Sequence of the target, the killer protein from Enterobacterales: MRGNRTFGSFKHKGLKNLFLKNQTQGLSWMHVPRIRNRLAVINAAEKIENIDLPGYRLHALAGDRADLWSVAVPGNWRIIFKFYEGDAWILNYEDFH

Sequence of the starting minibinder: MKSKKELKKELIKELKEGVKKLPPKDLEKAYEELLEEIKEKAKSEGFSPAEIEELLDAALIDPEVKEAKKEASEKRLKELSQ

The two are predicted to dock like this:
């Protein structure tokens, strides 16, 4: 089966460069293996529940960002994205203090 | 013989020591290989995917691992400046 899904948009340039060009600029090299795995899972998902994997700590954000989801990387770092009809959009990478 | 708690501590220690020994050339590839070795050892000791993620999370925020990361990054920078 030929899967040719890709993300609809990126907010974070480092995530974009990692996903599209396999370049790690703008990211900690110790974070890269987990970021790469999480991006692959998010890209392959057809339903939000497909992203609810061990250690991901998937959950919706609150307040003004209630249309966004969060997946954990190490510590307080998160991949943030909007998930709509099987596609992920506005991918960002943030340190949540 | 050893509990999972003791094995977890040993695996984190092994990761810390491995990071200290990473070559400055191809640092990212060498780290990925080290990480894969740690994950496979954890799997062989009966750690679940959730337990492996928890182990990695604990290791990555560990102060000694952070220090080892800083030292490895400095060695890489020195190599690139030559």
């Amino acid at each position: 089966m030929r899967g040719n899904r890709t993300f609809g948009s990126f907010k974070h340039k480092g995530l974009k460069n990692l996903f599209l060009k396999n370049q790690t600029q703008g990211l900690s090299w110790m974070h890269v293996p987990r970021i790469r795995n999480r991006l692959a899972v998010i890209n392959a998902a057809e339903k939000i529940e497909n992203i609810d994997l061990p250690g991901y700590r998937l959950h919706a954000l609150a307040g003004d960002r209630a249309d966004l989801w969060s997946v954990a990387v190490p510590g307080n770092w998160r991949i943030i994205f909007k998930f709509y009809e099987g596609d992920a959009w506005i991918l960002n990478y943030e340190d949540f203090h | 013989m050893k509990s999972k708690k003791e094995l977890k501590k040993e695996l984190i220690k092994e990761l810390k020591e491995g990071v200290k020994k990473l070559p400055p050339k191809d640092l990212e590839k060498a780290y990925e290989e080290l990480l894969e070795e740690i994950k496979e050892k954890a799997k062989s000791e009966g750690f679940s995917p959730a337990e492996i993620e928890e182990l990695l999370d604990a290791a990555l925020i560990d102060p000694e691992v952070k220090e080892a990361k800083k030292e490895a990054s400095e060695k890489r920078l020195k190599e690139l400046s030559q």

Nothing here is measured: the structures and outcomes are all computed predictions.

## Mutant 1: P63K+K69H

Problem: In binder helix 4, P63 has no lasting target contact, while K69 rests against target W29 and M30. Judge P63K+K69H: does predicted binding drop?

Solution: No, it is predicted to climb, and this mutant becomes the parent sequence. H69 keeps the same partners, while binder V19 and V65 leave target M30. A histidine ring may suit this hydrophobic patch better than a charged lysine, but neither substitution is tested alone.

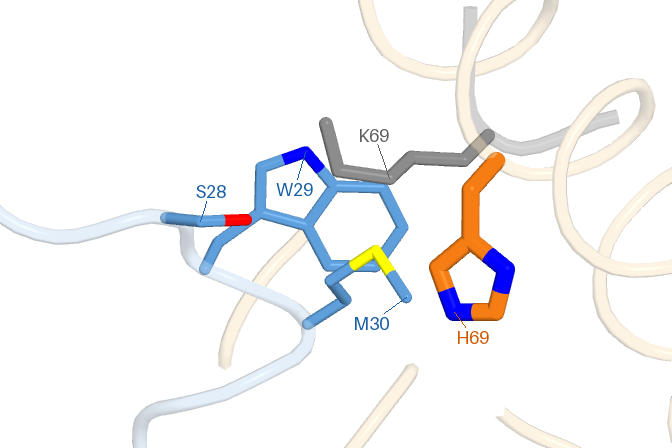
K69H beside target S28, W29 and M30, with the old side chain gray, the new one orange and target residues blue. In every panel, a dashed line is a polar contact in that particular model; the discussion ignores those that don't recur across predictions.

## Mutant 2: E53W

Problem: E53, in binder helix 3, forms salt bridges with target R34 and R38 and touches target P54. What does E53W do to binding?

Solution: It greatly weakens predicted binding, so the parent sequence stays. The binder has no reliable placement, probably because a bulky, neutral ring cannot replace a carboxylate among arginines.

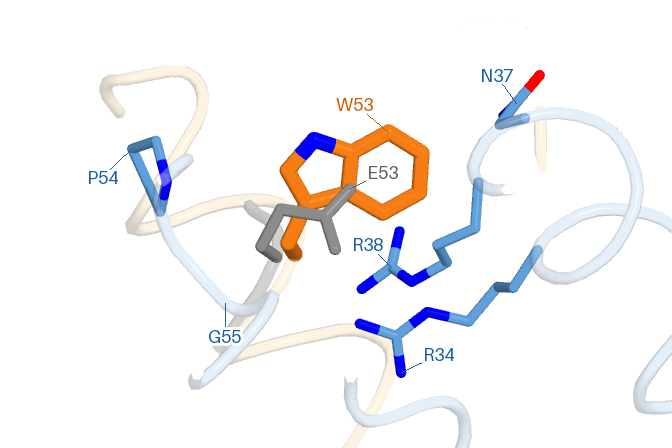
E53W overlaid on the parent's pose, near target R34, R38 and P54.

## Mutant 3: A72M

Problem: A72, in binder helix 4, lies against target W29. Which tag fits the prediction for A72M: better, worse or tie?

Solution: Better, and A72M joins the parent sequence. M72 still meets target W29, and its longer, flexible side chain probably covers the ring more fully. In binder helix 3, E53 gains a hydrogen bond to target N37, L56 reaches target R34, and D57 takes over the salt bridge to target R38 from E53. Binder A50 leaves target P54.

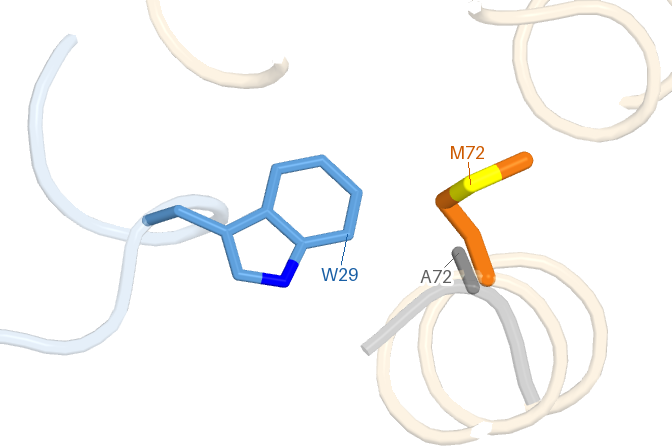
A72M beside target W29.

## Mutant 4: D26E

Problem: D26 sits in a binder loop with no regular partner on the target. Is D26E predicted to bind better than, worse than or the same as the parent sequence?

Solution: Far worse, so D26 stays. E26 has no regular partner either, yet the binder shifts and its E53 loses the hydrogen bond to target N37. Direct contacts do not explain this; the shorter aspartate may help shape the loop.

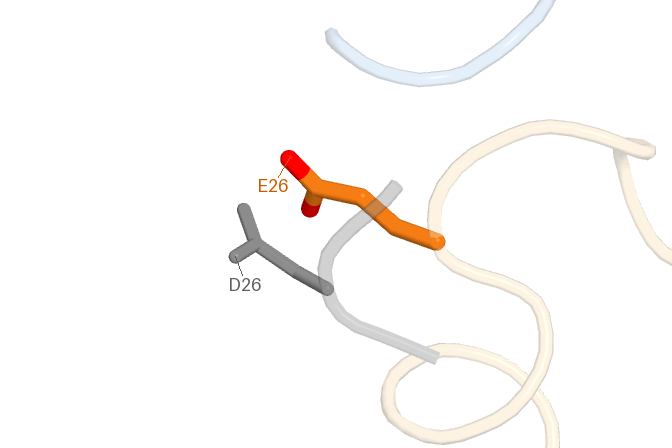
D26E, with the parent overlaid on the mutant's pose and no target residue close enough to draw.

## Mutant 5: L7M+P24I+I61E

Problem: Binder L7 (helix 1) and P24 (a loop) make no persistent target contact, while I61 (helix 3) leans on target P74. If we swap in L7M+P24I+I61E, does the binder hold on any differently?

Solution: Yes, its predicted hold weakens, and the mutant is dropped. E61 trades target P74 for G75, hydrogen bonding to its backbone. Binder E53 replaces D57 at target R38 and loses target N37, and binder L56 leaves target R34. This rearrangement may be the cost, though the substitutions cannot be separated here.

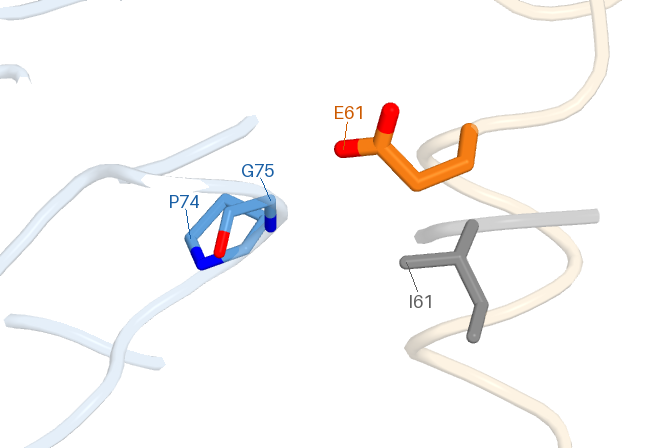
I61E beside target P74 and G75.

## Mutant 6: I61E+K66Q

Problem: Binder I61 touches target P74, and K66, in binder helix 4, has no stable target contact. What does I61E+K66Q do to affinity?

Solution: It lowers predicted affinity, and the parent sequence stands. E61 hydrogen bonds to the backbone of target G75. Binder D57 leaves target R38 and P74 for R57, while binder E53 exchanges target N37 for R38. The new bonds may not repay the lost packing on the target's proline.

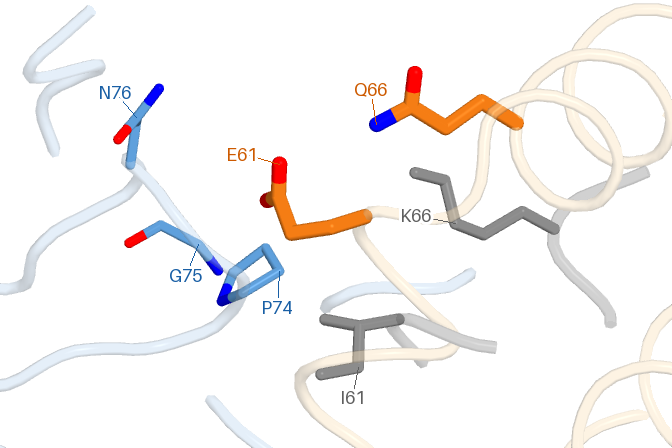
I61E+K66Q with target P74, G75 and N76.

## Mutant 7: I61E

Problem: Binder I61 offers target P74 a branched, nonpolar surface. Judge I61E alone: does predicted binding drop?

Solution: Yes, it is predicted to drop, and the parent sequence is kept. E61 only grazes target G75, and binder E53, L56 and D57 rearrange as in mutant 5. In this background I61E is enough for a loss, plausibly because helix 3 settles differently once position 61 leaves the proline.

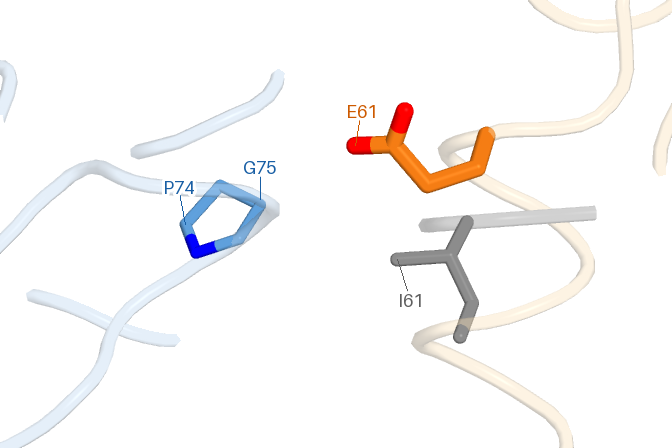
I61E near target P74 and G75.

## Mutant 8: E37N+I61E

Problem: E37, in binder helix 2, has no lasting target contact, and binder I61 rests on target P74. What does E37N+I61E do to binding?

Solution: It weakens modelled binding and is not carried forward. E61 merely brushes target G75. Binder E53 turns from target N37 to R38 and G55, binder D57 moves from target R38 to R57, and binder L56 loses target R34. The outcome resembles that of I61E alone, which probably accounts for it.

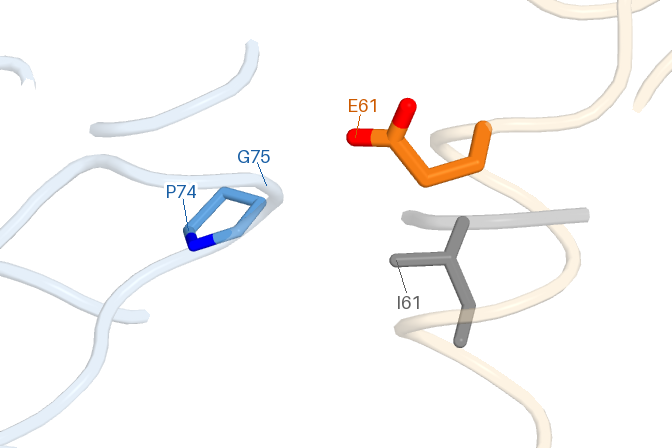
I61E with target P74 and G75.

## Mutant 9: D57E+I61L

Problem: In binder helix 3, D57 pairs with target R34 and R38, and it shares target P74 with binder I61. Is the prediction for D57E+I61L better, worse or a tie?

Solution: Worse, by a wide margin, so neither is kept. E57 now pairs with target R57 and hydrogen bonds to the backbone of target G75, which L61 also touches. Binder E53 loses its hydrogen bonds to target R34 and N37. Although charge and hydrophobicity are preserved, the altered length or branching may spoil the fit.

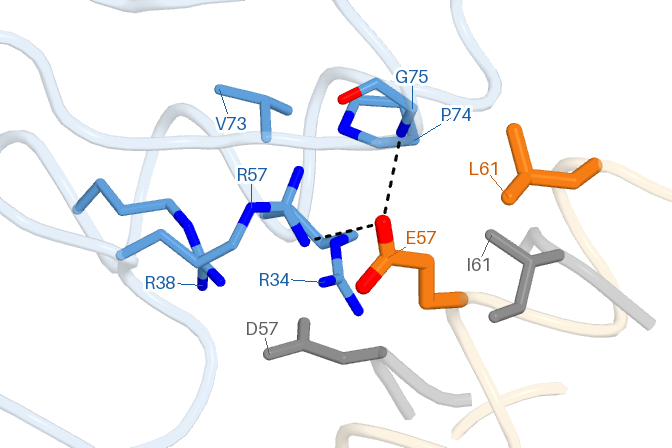
D57E+I61L among target R34, R38, R57, P74 and G75.

## Mutant 10: I61E+D62Q

Problem: Binder I61 contacts target P74, while D62, in the following loop, has no consistent target partner. Is I61E+D62Q expected to bind better than, worse than or the same as the parent sequence?

Solution: Far worse, and it is discarded. E61 scarcely reaches target G75, binder E53 loses its hydrogen bonds to target R34 and N37, and binder L56 leaves R34. The loss exceeds that of I61E alone, implicating D62Q; perhaps the aspartate steadies the turn into helix 4.

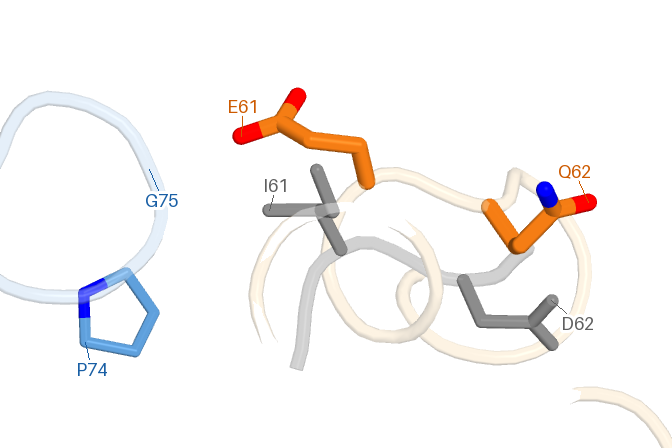
I61E+D62Q near target P74 and G75.

## Mutant 11: P24I+I61E

Problem: The binder's loop residue P24 makes no regular target contact, and its I61 meets target P74. With P24I+I61E swapped in, does the binder's hold change?

Solution: Yes, it loosens in the prediction, leaving the parent sequence in place. E61 hydrogen bonds to the backbone of target G75 but misses P74, and helix 3 rearranges as in mutant 7. P24I appears to add little to the effect of I61E.

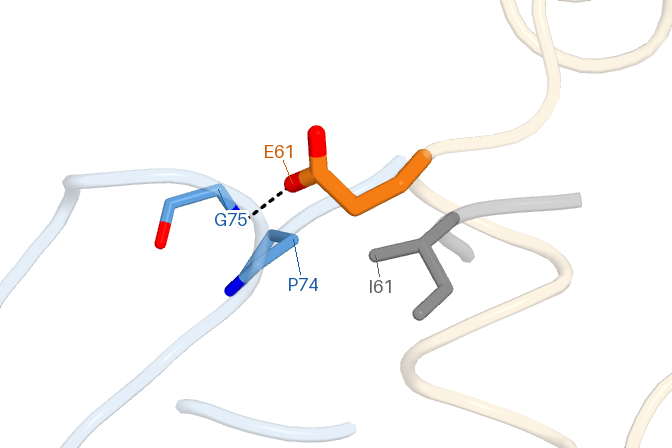
I61E next to target P74 and G75.

## Mutant 12: E32S+H69W+M72F

Problem: E32, in binder helix 2, forms a salt bridge with target R36. Binder H69 and M72 lie against target W29, with H69 also on target M30. What does E32S+H69W+M72F do to affinity?

Solution: It sharply lowers predicted affinity, and none is retained. No dependable bound arrangement emerges. Serine removes a charge pair, and the larger rings may crowd target W29; either could be responsible.

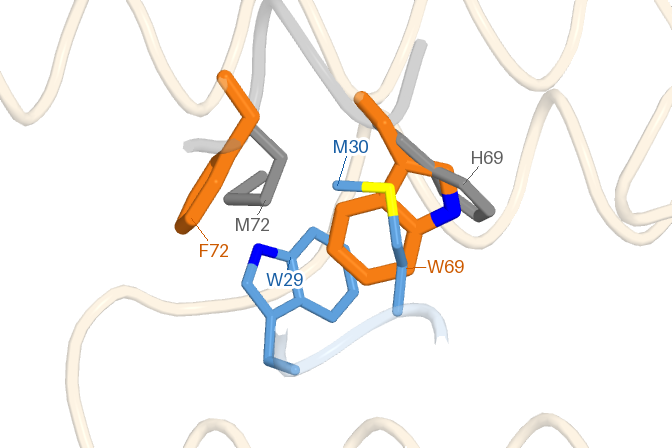
H69W+M72F overlaid on the parent's pose, beside target W29 and M30.

## Mutant 13: E28S+E32N+L60M

Problem: In binder helix 2, E28 touches target T24 and W29, and E32 pairs with target R36. L60, in binder helix 3, nestles among target M30, H31, R34 and P74. Judge E28S+E32N+L60M: does predicted binding drop?

Solution: Yes, it is predicted to drop steeply, and the parent sequence remains. The binder's position becomes uncertain. Losing the charge at position 32, as in mutant 12, is a plausible cause, but so is altered packing at 28 or 60.

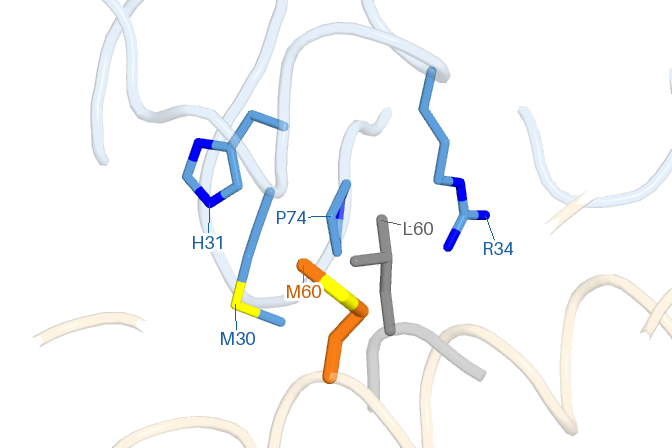
L60M among target M30, H31, R34 and P74.

## Mutant 14: I61E+K66Q+L77K

Problem: Binder I61 sits on target P74, while K66 and L77, in binder helix 4, have no lasting target contacts. What does I61E+K66Q+L77K do to binding?

Solution: It strengthens predicted binding, and all three enter the parent sequence. E61 now stays against target P74 while hydrogen bonding to the backbone of G75, and the other contacts survive. Only L77K separates this mutant from mutant 6, so it makes the difference in this combination. K77 has no stable target contact, which suggests an indirect effect, perhaps through helix 4 or overall charge.

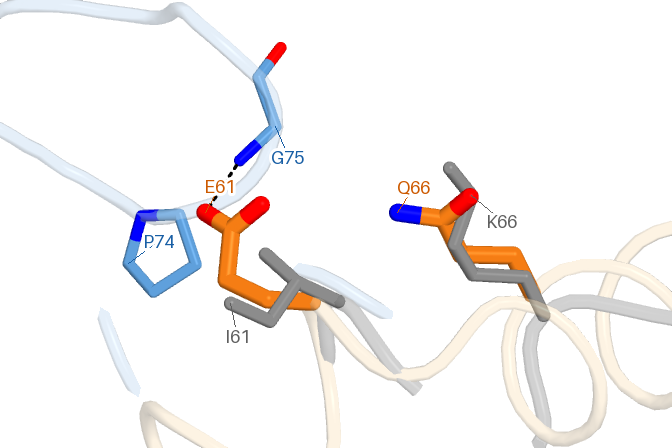
I61E+K66Q beside target P74 and G75.

## Mutant 15: L22P+L60I

Problem: L22, in a binder loop, touches target W29, and binder L60 fits against target M30, R34 and P74. How should the prediction for L22P+L60I be tagged: better, worse or tie?

Solution: Much worse, so both leucines stay. The binder cannot be placed with confidence. Proline may distort the loop, or isoleucine's branch near the backbone may fit poorly at position 60.

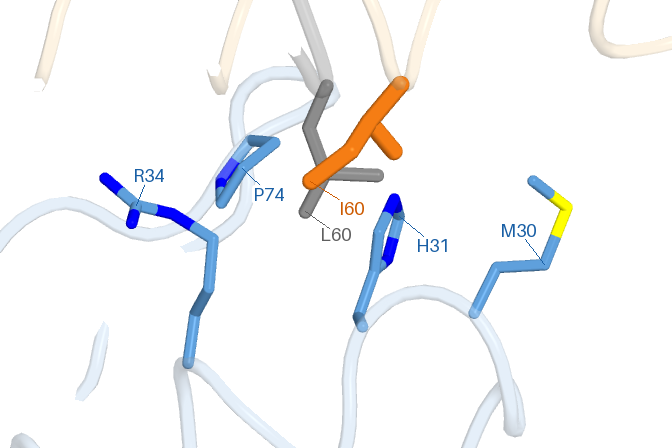
L60I among target M30, H31, R34 and P74.

## Mutant 16: Y31R

Problem: Y31, in binder helix 2, lies across target W29, M30 and P33. Is predicted binding for Y31R better than, worse than or the same as for the parent sequence?

Solution: Far worse, and Y31 is kept. The mutant yields no trustworthy pose. Arginine probably fails to replace the aromatic ring on this nonpolar patch, and it brings positive charge toward an arginine-rich target helix.

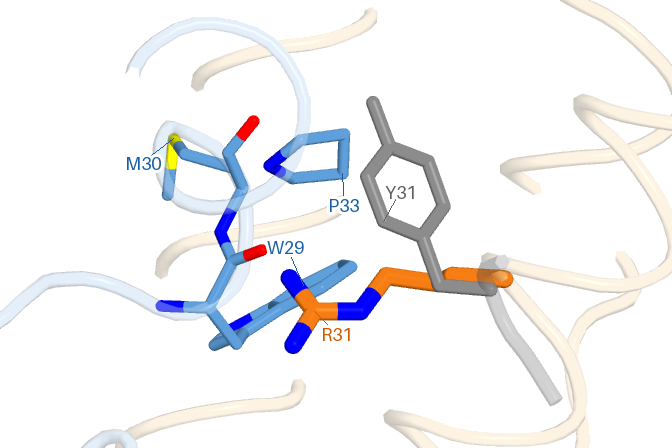
Y31R overlaid on the parent's pose, with target W29, M30 and P33.

## Mutant 17: E37N

Problem: E37, in binder helix 2, has no persistent partner on the target. If we swap in E37N alone, does the binder hold on any differently?

Solution: Yes, it is predicted to hold on better, and E37N joins the parent sequence. The new asparagine has no persistent partner either. Binder L22 leaves target W29, binder E53 loses its hydrogen bond to target N37, and binder K39 approaches the like-charged target R34. These contacts do not explain the gain, which is not evident in the different background of mutant 8.

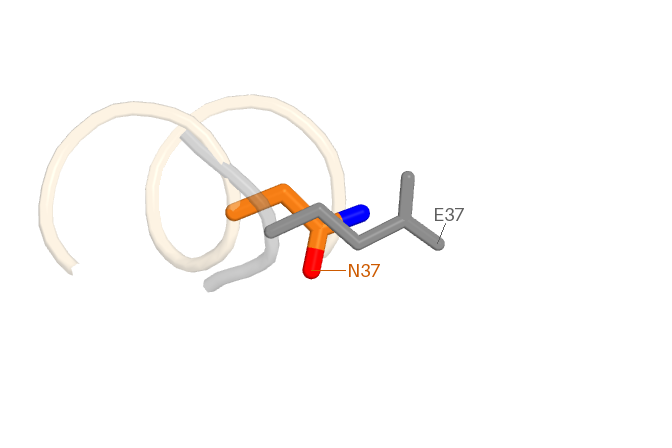
E37N, with no target residue near enough to draw.

## Mutant 18: E28W+Y31W+E32D

Problem: Along binder helix 2, E28 touches target W29, Y31 covers target W29, M30 and P33, and E32 pairs with target R36. What does E28W+Y31W+E32D do to affinity?

Solution: It greatly lowers computed affinity, and the parent sequence is unchanged. The old partners remain, while W28 adds target N22 and T24, W31 hydrogen bonds to the backbone of target M30, and D32 adds target P33. The contacts give no clear reason for the loss; the bulky rings or shorter acid may strain the fit.

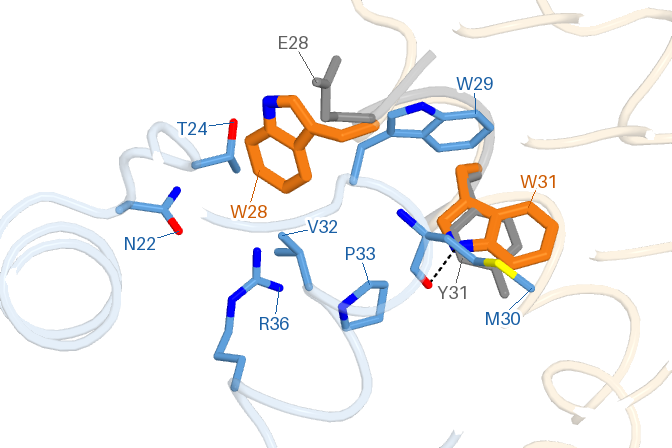
E28W+Y31W with target N22, T24, W29, M30 and P33.

## Mutant 19: H69E

Problem: H69, in binder helix 4, rests on target W29 and M30. Judge H69E: does predicted binding drop?

Solution: Yes, the predicted drop is large, so H69 stays. E69 keeps those partners and hydrogen bonds to target S28, while binder V19 reaches target W29 and binder L60 and V65 reach target M30. Stripping water from a carboxylate beside this hydrophobic patch probably costs more than the added contacts return.

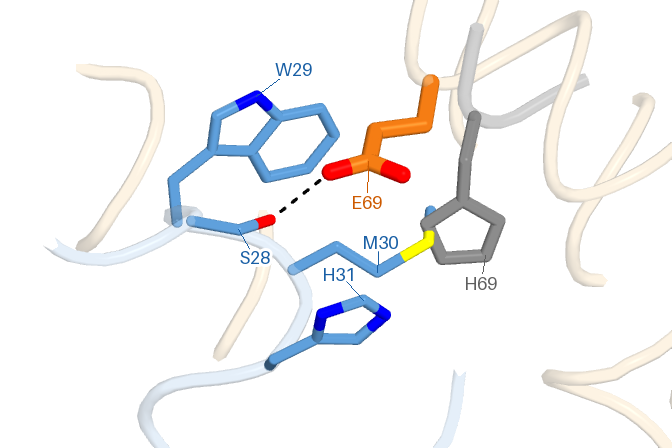
H69E beside target S28, W29, M30 and H31.

## What the predictions favor

The best design is mutant 17, which carries E37N+I61E+P63K+K66Q+K69H+A72M+L77K. It is predicted to bind far better than the starting design, with a confidently modelled interface.

Its sequence: MKSKKELKKELIKELKEGVKKLPPKDLEKAYEELLENIKEKAKSEGFSPAEIEELLDAALEDKEVQEAHKEMSEKRKKELSQ

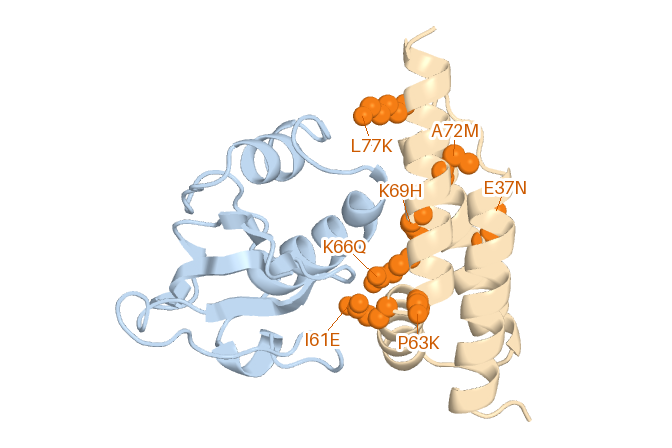
The whole final complex, with the target pale blue, the binder pale orange and side chains that differ from the start as orange spheres.

Around target W29, M30 and P33, the predictions favor largely nonpolar and ring-shaped cover from binder L27, Y31, L35, H69 and M72, with binder E28 also touching W29 and binder S73 hydrogen bonding to it. Single substitutions support tyrosine over arginine at 31, histidine over glutamate at 69, and methionine over alanine at 72.

Opposite the target's arginines they favor acids: binder E32 for target R36, binder E53 for target R34, and binder D57 for target R34 and R38, with binder L56 and L60 packed against R34. Binder position 61 fares best when it stays on target P74. Glutamate does so, and also bonds to the backbone of target G75, only in designs carrying L77K.

The predictions argue against adding charge at the hydrophobic patch or replacing the acid at binder position 53 with a bulky ring. Combinations that enlarge several side chains around target W29 or replace binder E32, D57 or L60 also fare poorly, as do the changes to binder loop residues D26 and D62. Extra contacts or a conservative-looking substitution are, on their own, no assurance of better predicted binding.